# Design review of a minibinder against a PtsP/GAF domain protein

The target was the fused phosphoenolpyruvate-protein phosphotransferase PtsP/GAF domain protein from unclassified Chloroflexota, or possibly one domain of it.

Target sequence: MEANTAQDHLFQALYCVARTVNSSLDIMQVLQTIVNSTTEALSAKACSLRLLGPDHTHLLFGAAHGLSTGYRAKGPVALDQSDVDRQALAQRRTVYIPDARIDARFQYAQAAREEGIVSVLVVPLYVQDQPLGVLRVYTGSQRTFSEPELALAEAIGSLSALAIENGRLYERLNRNYHAAVEFGQREFE

Starting binder sequence: NSEEKAEERTALFKELVSLMKELYNKKREVLDSPDEMTEEEMAEAFEKIQEIKKKINEVIDELEEV

Predicted complex (target, then binder):
Amino acid sequence: MEANTAQDHLFQALYCVARTVNSSLDIMQVLQTIVNSTTEALSAKACSLRLLGPDHTHLLFGAAHGLSTGYRAKGPVALDQSDVDRQALAQRRTVYIPDARIDARFQYAQAAREEGIVSVLVVPLYVQDQPLGVLRVYTGSQRTFSEPELALAEAIGSLSALAIENGRLYERLNRNYHAAVEFGQREFE
Amino acid sequence: NSEEKAEERTALFKELVSLMKELYNKKREVLDSPDEMTEEEMAEAFEKIQEIKKKINEVIDELEEV
Repeated sequence: MEANTAQDHLFQALYCVARTVNSSLDIMQVLQTIVNSTTEALSAKACSLRLLGPDHTHLLFGAAHGLSTGYRAKGPVALDQSDVDRQALAQRRTVYIPDARIDARFQYAQAAREEGIVSVLVVPLYVQDQPLGVLRVYTGSQRTFSEPELALAEAIGSLSALAIENGRLYERLNRNYHAAVEFGQREFE
Repeated sequence: NSEEKAEERTALFKELVSLMKELYNKKREVLDSPDEMTEEEMAEAFEKIQEIKKKINEVIDELEEV
């Protein structure tokens, strides 16, 4: 990838995510934009986003792009059965798997072979000290990620985590304080 | 030049993240203290939330121009 084109591509992905986060009231559309933009920006095969459930024992489906219906049908991911997601969340660091078909940390090696997945990047999603989930990037061939590509994935992760939490808090505010929130918006519209 | 452009983009994204953290913190303040806030305090909090959202919009507009 040419340096100038790659840099512009990475910027456009961040901008697309930022604009969608700010303009959309639909959290599911925000999540879908994140996975679409990440896939395109990194020239990946696929991207998925999963969010921790209320008791933090499972990763629930949020959004995906570039994964077959069959692969997506795995259901919630139990953290006690996913070393890679647990490692990323526990260490608060991106985890890189060069080849998911043979890496013992990746629990879906046969599914990866069938889906055409090779390298996997797992980006933990946090706001402050609150774990929220993971963003996974999948490639169709063994691939390394450059420093700018890792920085992009982690920047998208940070922005995504804040967007998700701001959306959740807005919904809670709207539900619990409906009249006050709507009154404030009407006064400034 | 492309280095100045990249620096401006980075600065704007850092500002955006900072504003989104401020927005998060303000929403948490309201949610964590619902029974302790007067109607006036609640109105001020939502006014502040709207102010932060306006600043976020301005930063996003600047990012579009870069």

All structures and effects on binding came from computed models of the complex, not from measurements.

1. The first variant applied M20→Q, R28→K and E39→M to the starting binder, the initial baseline. M20 had packed against target L162 and A163 and R28 against target L169, while E39 had no steady contact. In a word or two, the prediction was much worse. Q20 formed hydrogen bonds with target N22 and N166 but lost A163, K28 kept L169, and M39 stayed clear of the target. Position 20 was the likeliest cause, although this variant could not separate the edits.

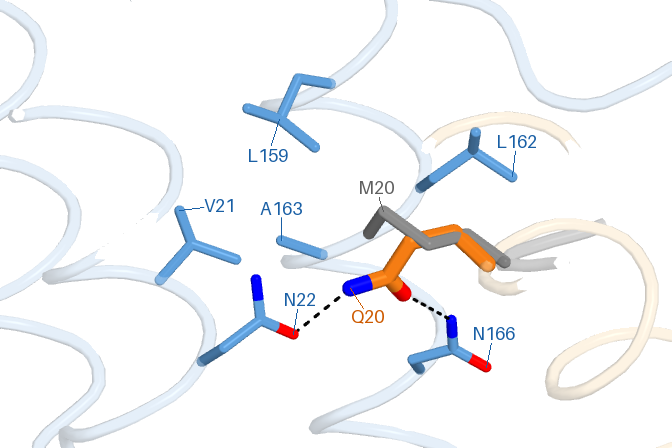
Binder M20→Q beside target V21, N22, L159, L162, A163 and N166, with the old side chain gray, the new one orange and target residues blue. These views use one predicted model apiece and draw its polar contacts as dashes; only those that persist from model to model count as bonds in the text.

2. E7→A, V30→T and N57→I were made together. E7 had no lasting partner, V30 had touched target L173 and Y177, and N57 had hydrogen-bonded to target N22. As modelled, the combination appeared to enhance binding, and it became the baseline. T30 kept only L173, and neither A7 nor I57 engaged the target. Elsewhere, binder M20, E39 and M42 gained contacts with target N22, V181 and N176, respectively. The edited residues' own contacts did not explain the gain; the binder may have settled differently.

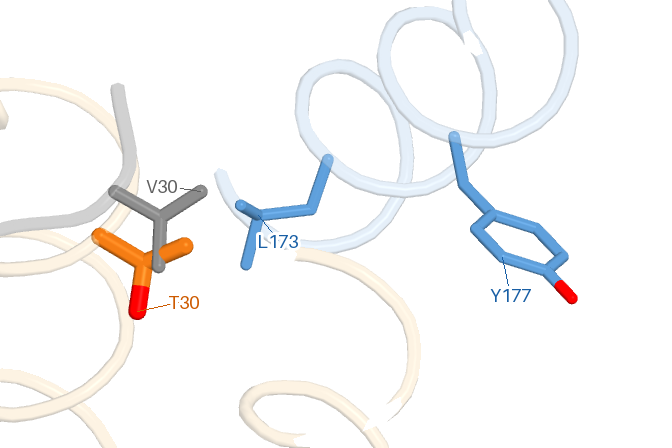
Binder V30→T beside target L173 and Y177.

3. M20→Q was made alone. In this baseline, the methionine lay among target N22, L159, L162 and A163, with its backbone hydrogen-bonded to N166. The computed verdict was strongly detrimental. Q20 again hydrogen-bonded to N22 and N166 but lost L159 and A163, and binder K27 lost a hydrogen bond to N166. The new polar contacts apparently could not replace the packing of a long, flexible side chain in this largely nonpolar patch.

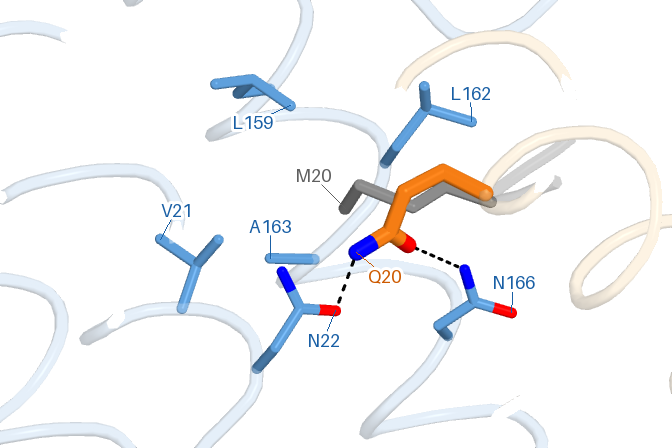
Binder M20→Q among target V21, N22, L159, L162, A163 and N166.

4. This variant combined K21→T, P34→F and I60→L. K21 had rested on target L162 and I60 on target R19 and N22, while P34 had no steady contact. Placed in the baseline, the edits seemed favorable to predicted binding, and all were carried forward. F34 reached target N176, Y177 and A180, L60 added A18 and a hydrogen bond from its backbone to R19, and T21 only grazed Q128 and L162. The added aromatic packing plausibly outweighed some contacts lost elsewhere, but no edit could be credited individually.

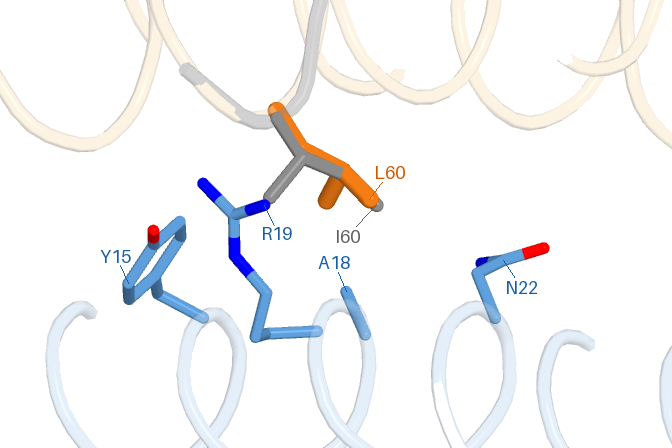
Binder I60→L beside target Y15, A18, R19 and N22.

5. S2→A changed a residue near the binder's N terminus that had only brushed target N4. Predicted binding remained comparable, and the baseline was kept. A2 made no steady contact, while binder K5 gained a salt bridge to target D8. The serine hydroxyl probably contributed little at this edge of the interface.

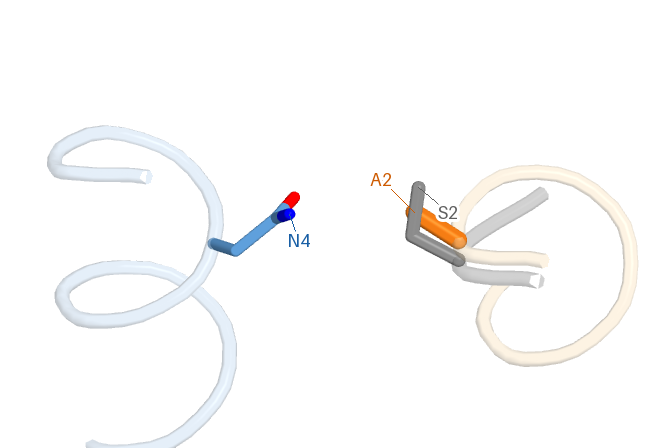
Binder S2→A near target N4.

6. L60→Q replaced a leucine in the binder's second helix that had packed against target A18, R19 and N22. With this edit, the binder was expected to bind less well, so leucine stayed. Q60 hydrogen-bonded to the backbone of A18 but gave up the leucine's contacts. This stretch of target helix seemed to favor nonpolar coverage over an added polar link.

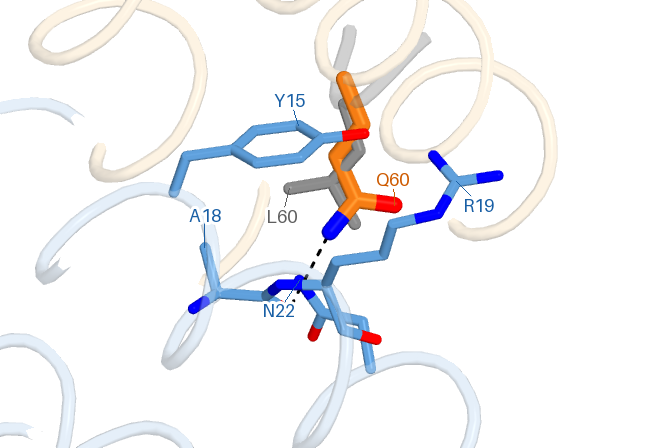
Binder L60→Q beside target Y15, A18, R19 and N22.

7. K27→L replaced a first-helix lysine that had hydrogen-bonded to the side chain and backbone of target N166 and lain against L169 and L173. In a word, the prediction was better, and this variant became the baseline. L27 packed against target N166, L169 and Y170. Binder I49 also reached Y170, F34 gained target L173, and S2 hydrogen-bonded to target N4. Leucine probably suited these mostly hydrophobic surroundings because it filled the space without the cost of partly burying a charge.

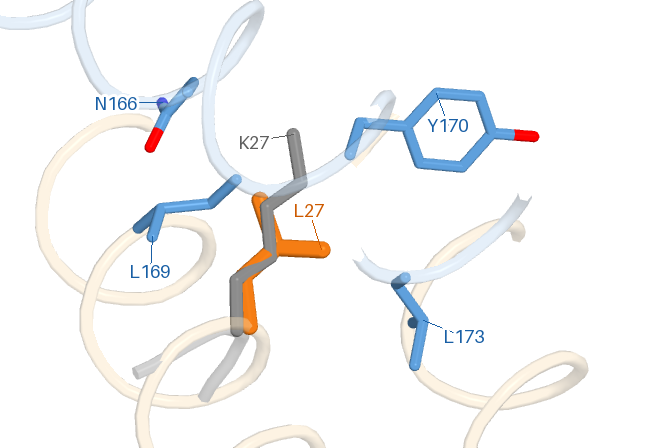
Binder K27→L among target N166, L169, Y170 and L173.

8. L27→W came with F46→N and I56→N. L27 had contacted target N166, L169 and Y170, F46 had covered target L173 and Y177, and I56 had touched target N22. The modelled variant appeared to impair binding and was dropped. W27 kept the leucine's partners and N56 hydrogen-bonded to N22, but N46 lost contact with the target. Binder L23, M42 and I49 also lost packing. Removing the ring at 46 or crowding position 27 could each have loosened the fit.

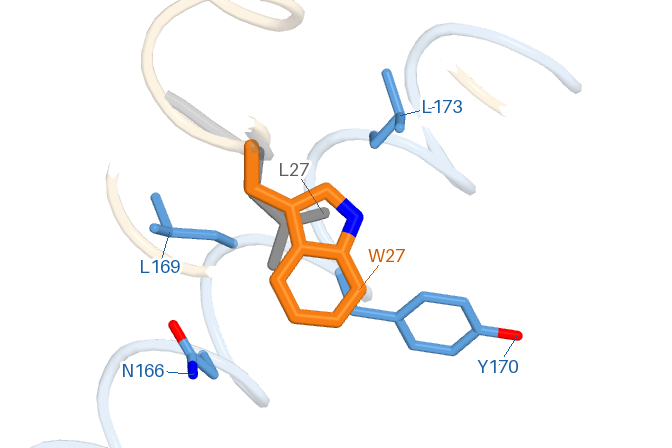
Binder L27→W among target N166, L169, Y170 and L173.

9. The next edits were M20→W, T30→I and L60→I. M20 had occupied its patch around target L162, T30 had touched target L173, and L60 had lain on target A18 and R19. The computed verdict was detrimental. W20 traded target N22 for A18 and V21, I30 kept L173, and I60 traded A18 for N22. Binder S2, F13 and K53 lost contacts elsewhere. The bulky indole may have shifted the binder, though the isoleucines could also have contributed.

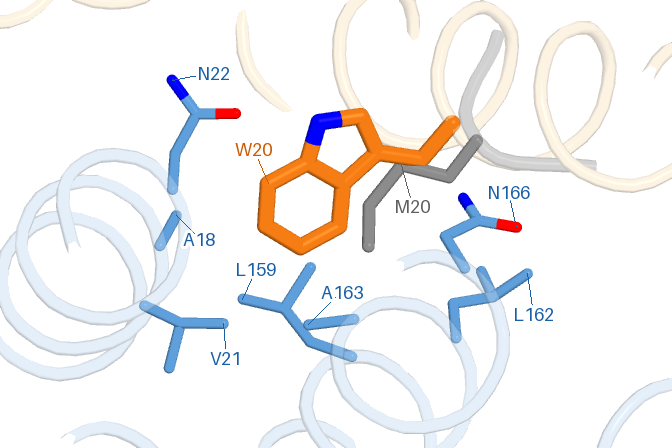
Binder M20→W among target A18, V21, N22, L159, L162, A163 and N166.

10. M20→Q was combined with F34→M and L63→Q. M20 had sat in the same patch, F34 had spanned target L173, N176, Y177 and A180, and L63 had touched target F11 and Y15. In the baseline, these edits seemed unfavorable to predicted binding. Q20 packed only against L162 while hydrogen-bonding to N166, M34 lost Y177 and A180, and Q63 lost Y15. Thinner hydrophobic packing along the interface was the likely cause, consistent with the result for M20→Q alone.

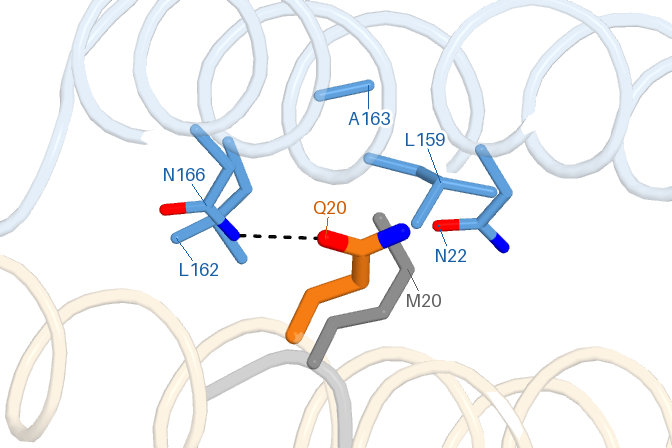
Binder M20→Q beside target N22, L159, L162, A163 and N166.

11. This variant carried L27→D, F34→Y and I49→H. L27 had met target N166, L169 and Y170, F34 had covered the target helix from L173 to A180, and I49 had touched Y170. Predicted binding deteriorated. D27 contacted L169 and L173, and H49 kept Y170. Y34 retained only target N176, adding a hydrogen bond to its backbone. A carboxylate between leucines was probably costly, as was the reduced coverage at 34, but their effects were not separated.

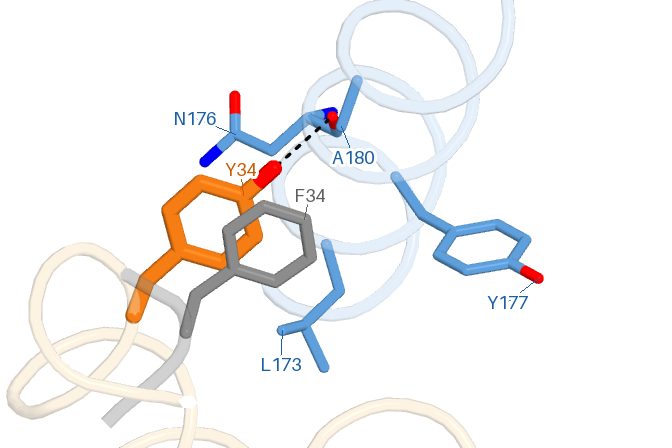
Binder F34→Y beside target L173, N176, Y177 and A180.

12. S2→A, N25→Y and L27→Q were tried together. S2 had hydrogen-bonded to target N4, N25 had skimmed target Q128, and L27 had packed against target N166, L169 and Y170. The edited binder was expected to bind about equally well, and the baseline stood. A2 only brushed N4, while Y25 packed against Q128 and hydrogen-bonded to it. Q27 kept the leucine's partners, added target L173 and hydrogen-bonded to N166. An uncharged polar residue thus seemed tolerable at 27, although Y25 might have offset a loss.

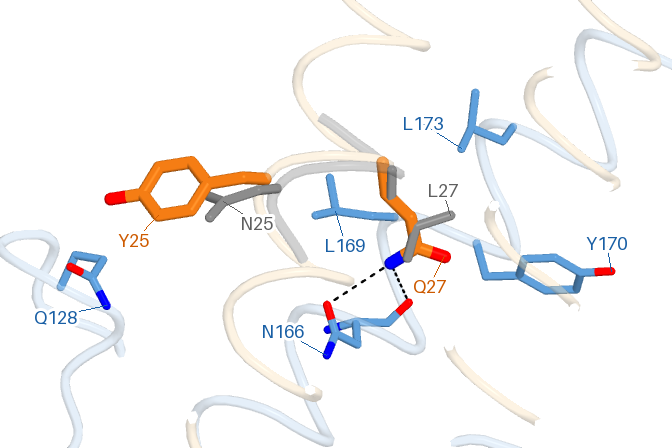
Binder L27→Q and N25→Y beside target Q128, N166, L169, Y170 and L173.

13. F13→Y, Y24→L and I56→A followed. F13 had touched target F11, L14 and Y15; Y24 had met target V127, Q128, E165 and L169; and I56 had rested on target N22. In a word, the prediction was neutral, and the edits were not kept. Y13 contacted target L14 and L159, L24 retained V127 and E165, and A56 scarcely reached N22. Binder R28 exchanged its L169 contact for a hydrogen bond to Q128. The contacts did not clearly explain why the lost packing cost so little.

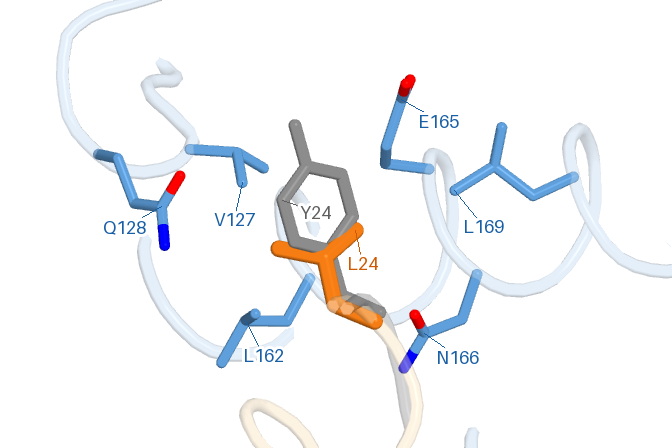
Binder Y24→L beside target V127, Q128, L162, E165, N166 and L169.

14. F13→Y was next combined with N25→H and F46→T. F13 had lain against target F11, L14 and Y15, N25 had grazed target Q128, and F46 had covered target L173 and Y177. As modelled, binding appeared essentially unaffected, and the baseline stayed. Y13 again met target L14 and L159, H25 packed against Q128, and T46 had no steady contact. Binder M42 switched from Y177 to L173, perhaps partly replacing the missing ring. F46 therefore seemed dispensable in this setting.

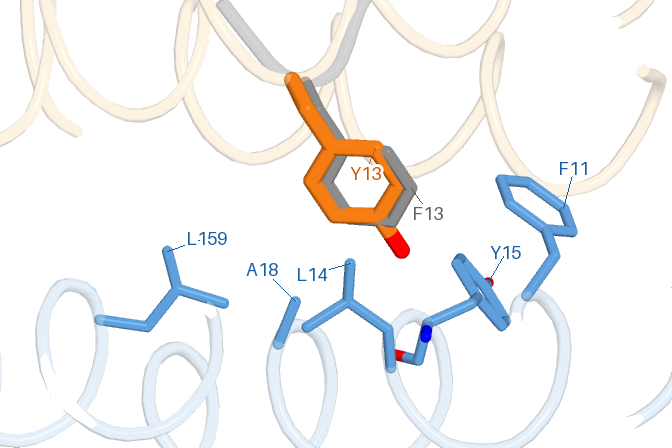
Binder F13→Y beside target F11, L14, Y15, A18 and L159.

15. This variant made M20→V, F46→I and Q50→E. M20 had reached target N22, L159, L162 and A163, F46 had touched target L173 and Y177, and Q50 had skimmed target Y170. The computed verdict was detrimental. V20 packed only against L162, I46 kept Y177, and E50 hydrogen-bonded to Y170. Because losing F46 had been tolerated in the previous variant, the likelier problem was that valine was too short to fill the methionine's site.

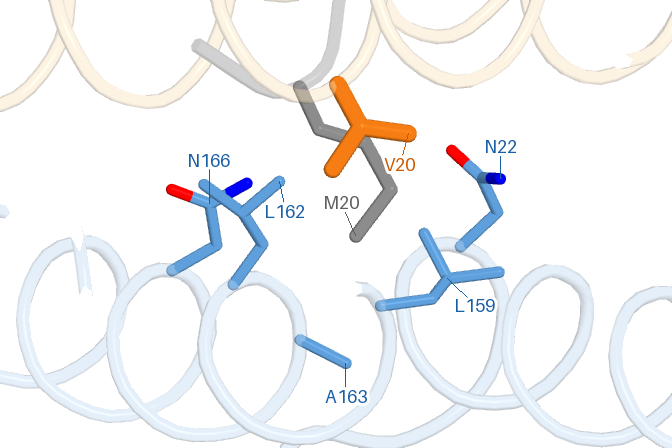
Binder M20→V among target N22, L159, L162, A163 and N166.

16. A6→Q, M20→K and N25→Y were combined. A6 and N25 had lightly touched target Q7 and Q128, respectively, and M20 had filled its usual patch. The edits seemed inconsequential for predicted binding and were not adopted. K20 kept target L159 and L162 but lost N22 and A163. Q6 packed against Q7, Y25 hydrogen-bonded to Q128, and binder L16 and F34 gained target L159 and R186, respectively. Lysine's long aliphatic stem may have partly mimicked methionine, with the added contacts possibly covering any shortfall.

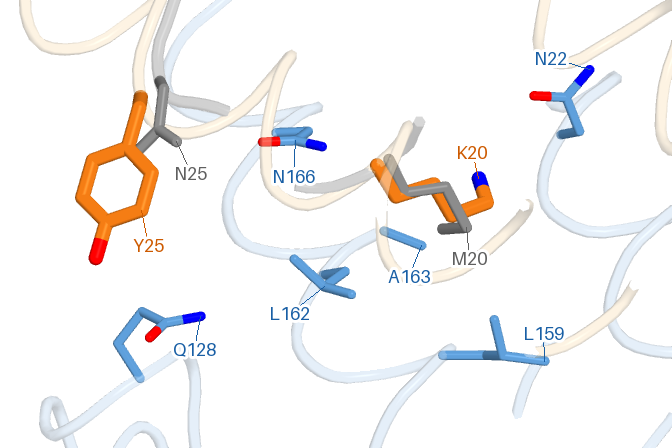
Binder M20→K and N25→Y beside target N22, Q128, L159, L162, A163 and N166.

17. L27→Q was made with M42→K and Q50→H. L27 had contacted target N166, L169 and Y170, M42 had rested on target Y177, and Q50 had brushed Y170. Predicted binding remained comparable, leaving the baseline in place. Q27 again kept the leucine's partners, added target L173 and hydrogen-bonded to N166, while K42 and H50 made no steady contact. This supported glutamine as a workable alternative at 27 and suggested that M42 and Q50 contributed little.

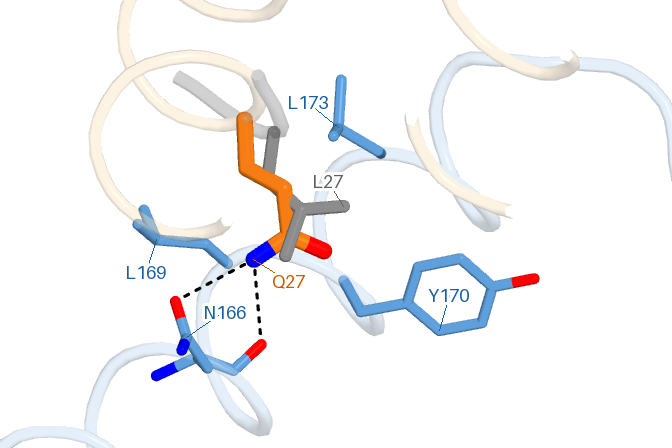
Binder L27→Q among target N166, L169, Y170 and L173.

The best design was variant 7, which carried E7→A, K21→T, K27→L, V30→T, P34→F, N57→I and I60→L. It was predicted to bind far better than the starting binder, and its interface was modelled with confidence.

Final binder sequence: NSEEKAAERTALFKELVSLMTELYNKLRETLDSFDEMTEEEMAEAFEKIQEIKKKIIEVLDELEEV

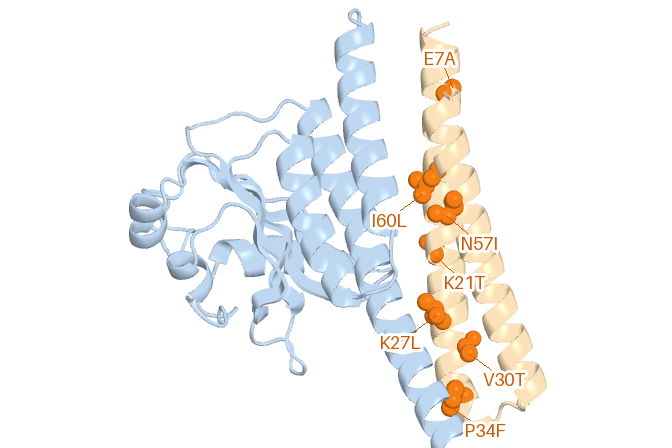
The final complex, with the target pale blue, the binder pale orange and side chains that differ from the start as orange spheres.

The predictions favored a binder that laid mostly nonpolar side chains along the target helix from L159 to A180. The firmest evidence, from single edits, concerned binder positions 20, 27 and 60. Position 20 favored a long, flexible side chain reaching target L159 and L162, with methionine the best supported and lysine tolerated alongside other edits. Position 27 favored a medium-sized, uncharged residue against target N166, L169 and Y170: leucine outperformed lysine, and variants with glutamine matched it. Position 60 favored leucine over glutamine against A18 and R19 on another target helix.

Phenylalanine at binder position 34 extended the interface to target Y177 and A180, although its benefit was never isolated. At the other end, binder F13 and L63 covered target F11 and Y15. Salt bridges joined binder R9 to target D8, and binder D61 and E64 to target R19, but these went untested. Binder positions 2, 6, 13, 24, 25, 42, 46, 50 and 56 each accepted a substitution in at least one variant with little predicted change.

The predictions argued most clearly against glutamine at 20 or 60. With less certainty, because other edits came along, they disfavored valine or tryptophan at 20, aspartate or tryptophan at 27, and methionine or tyrosine at 34. At the central positions, the models tolerated new hydrogen bonds where packing was preserved, but did not favor them as a replacement for it.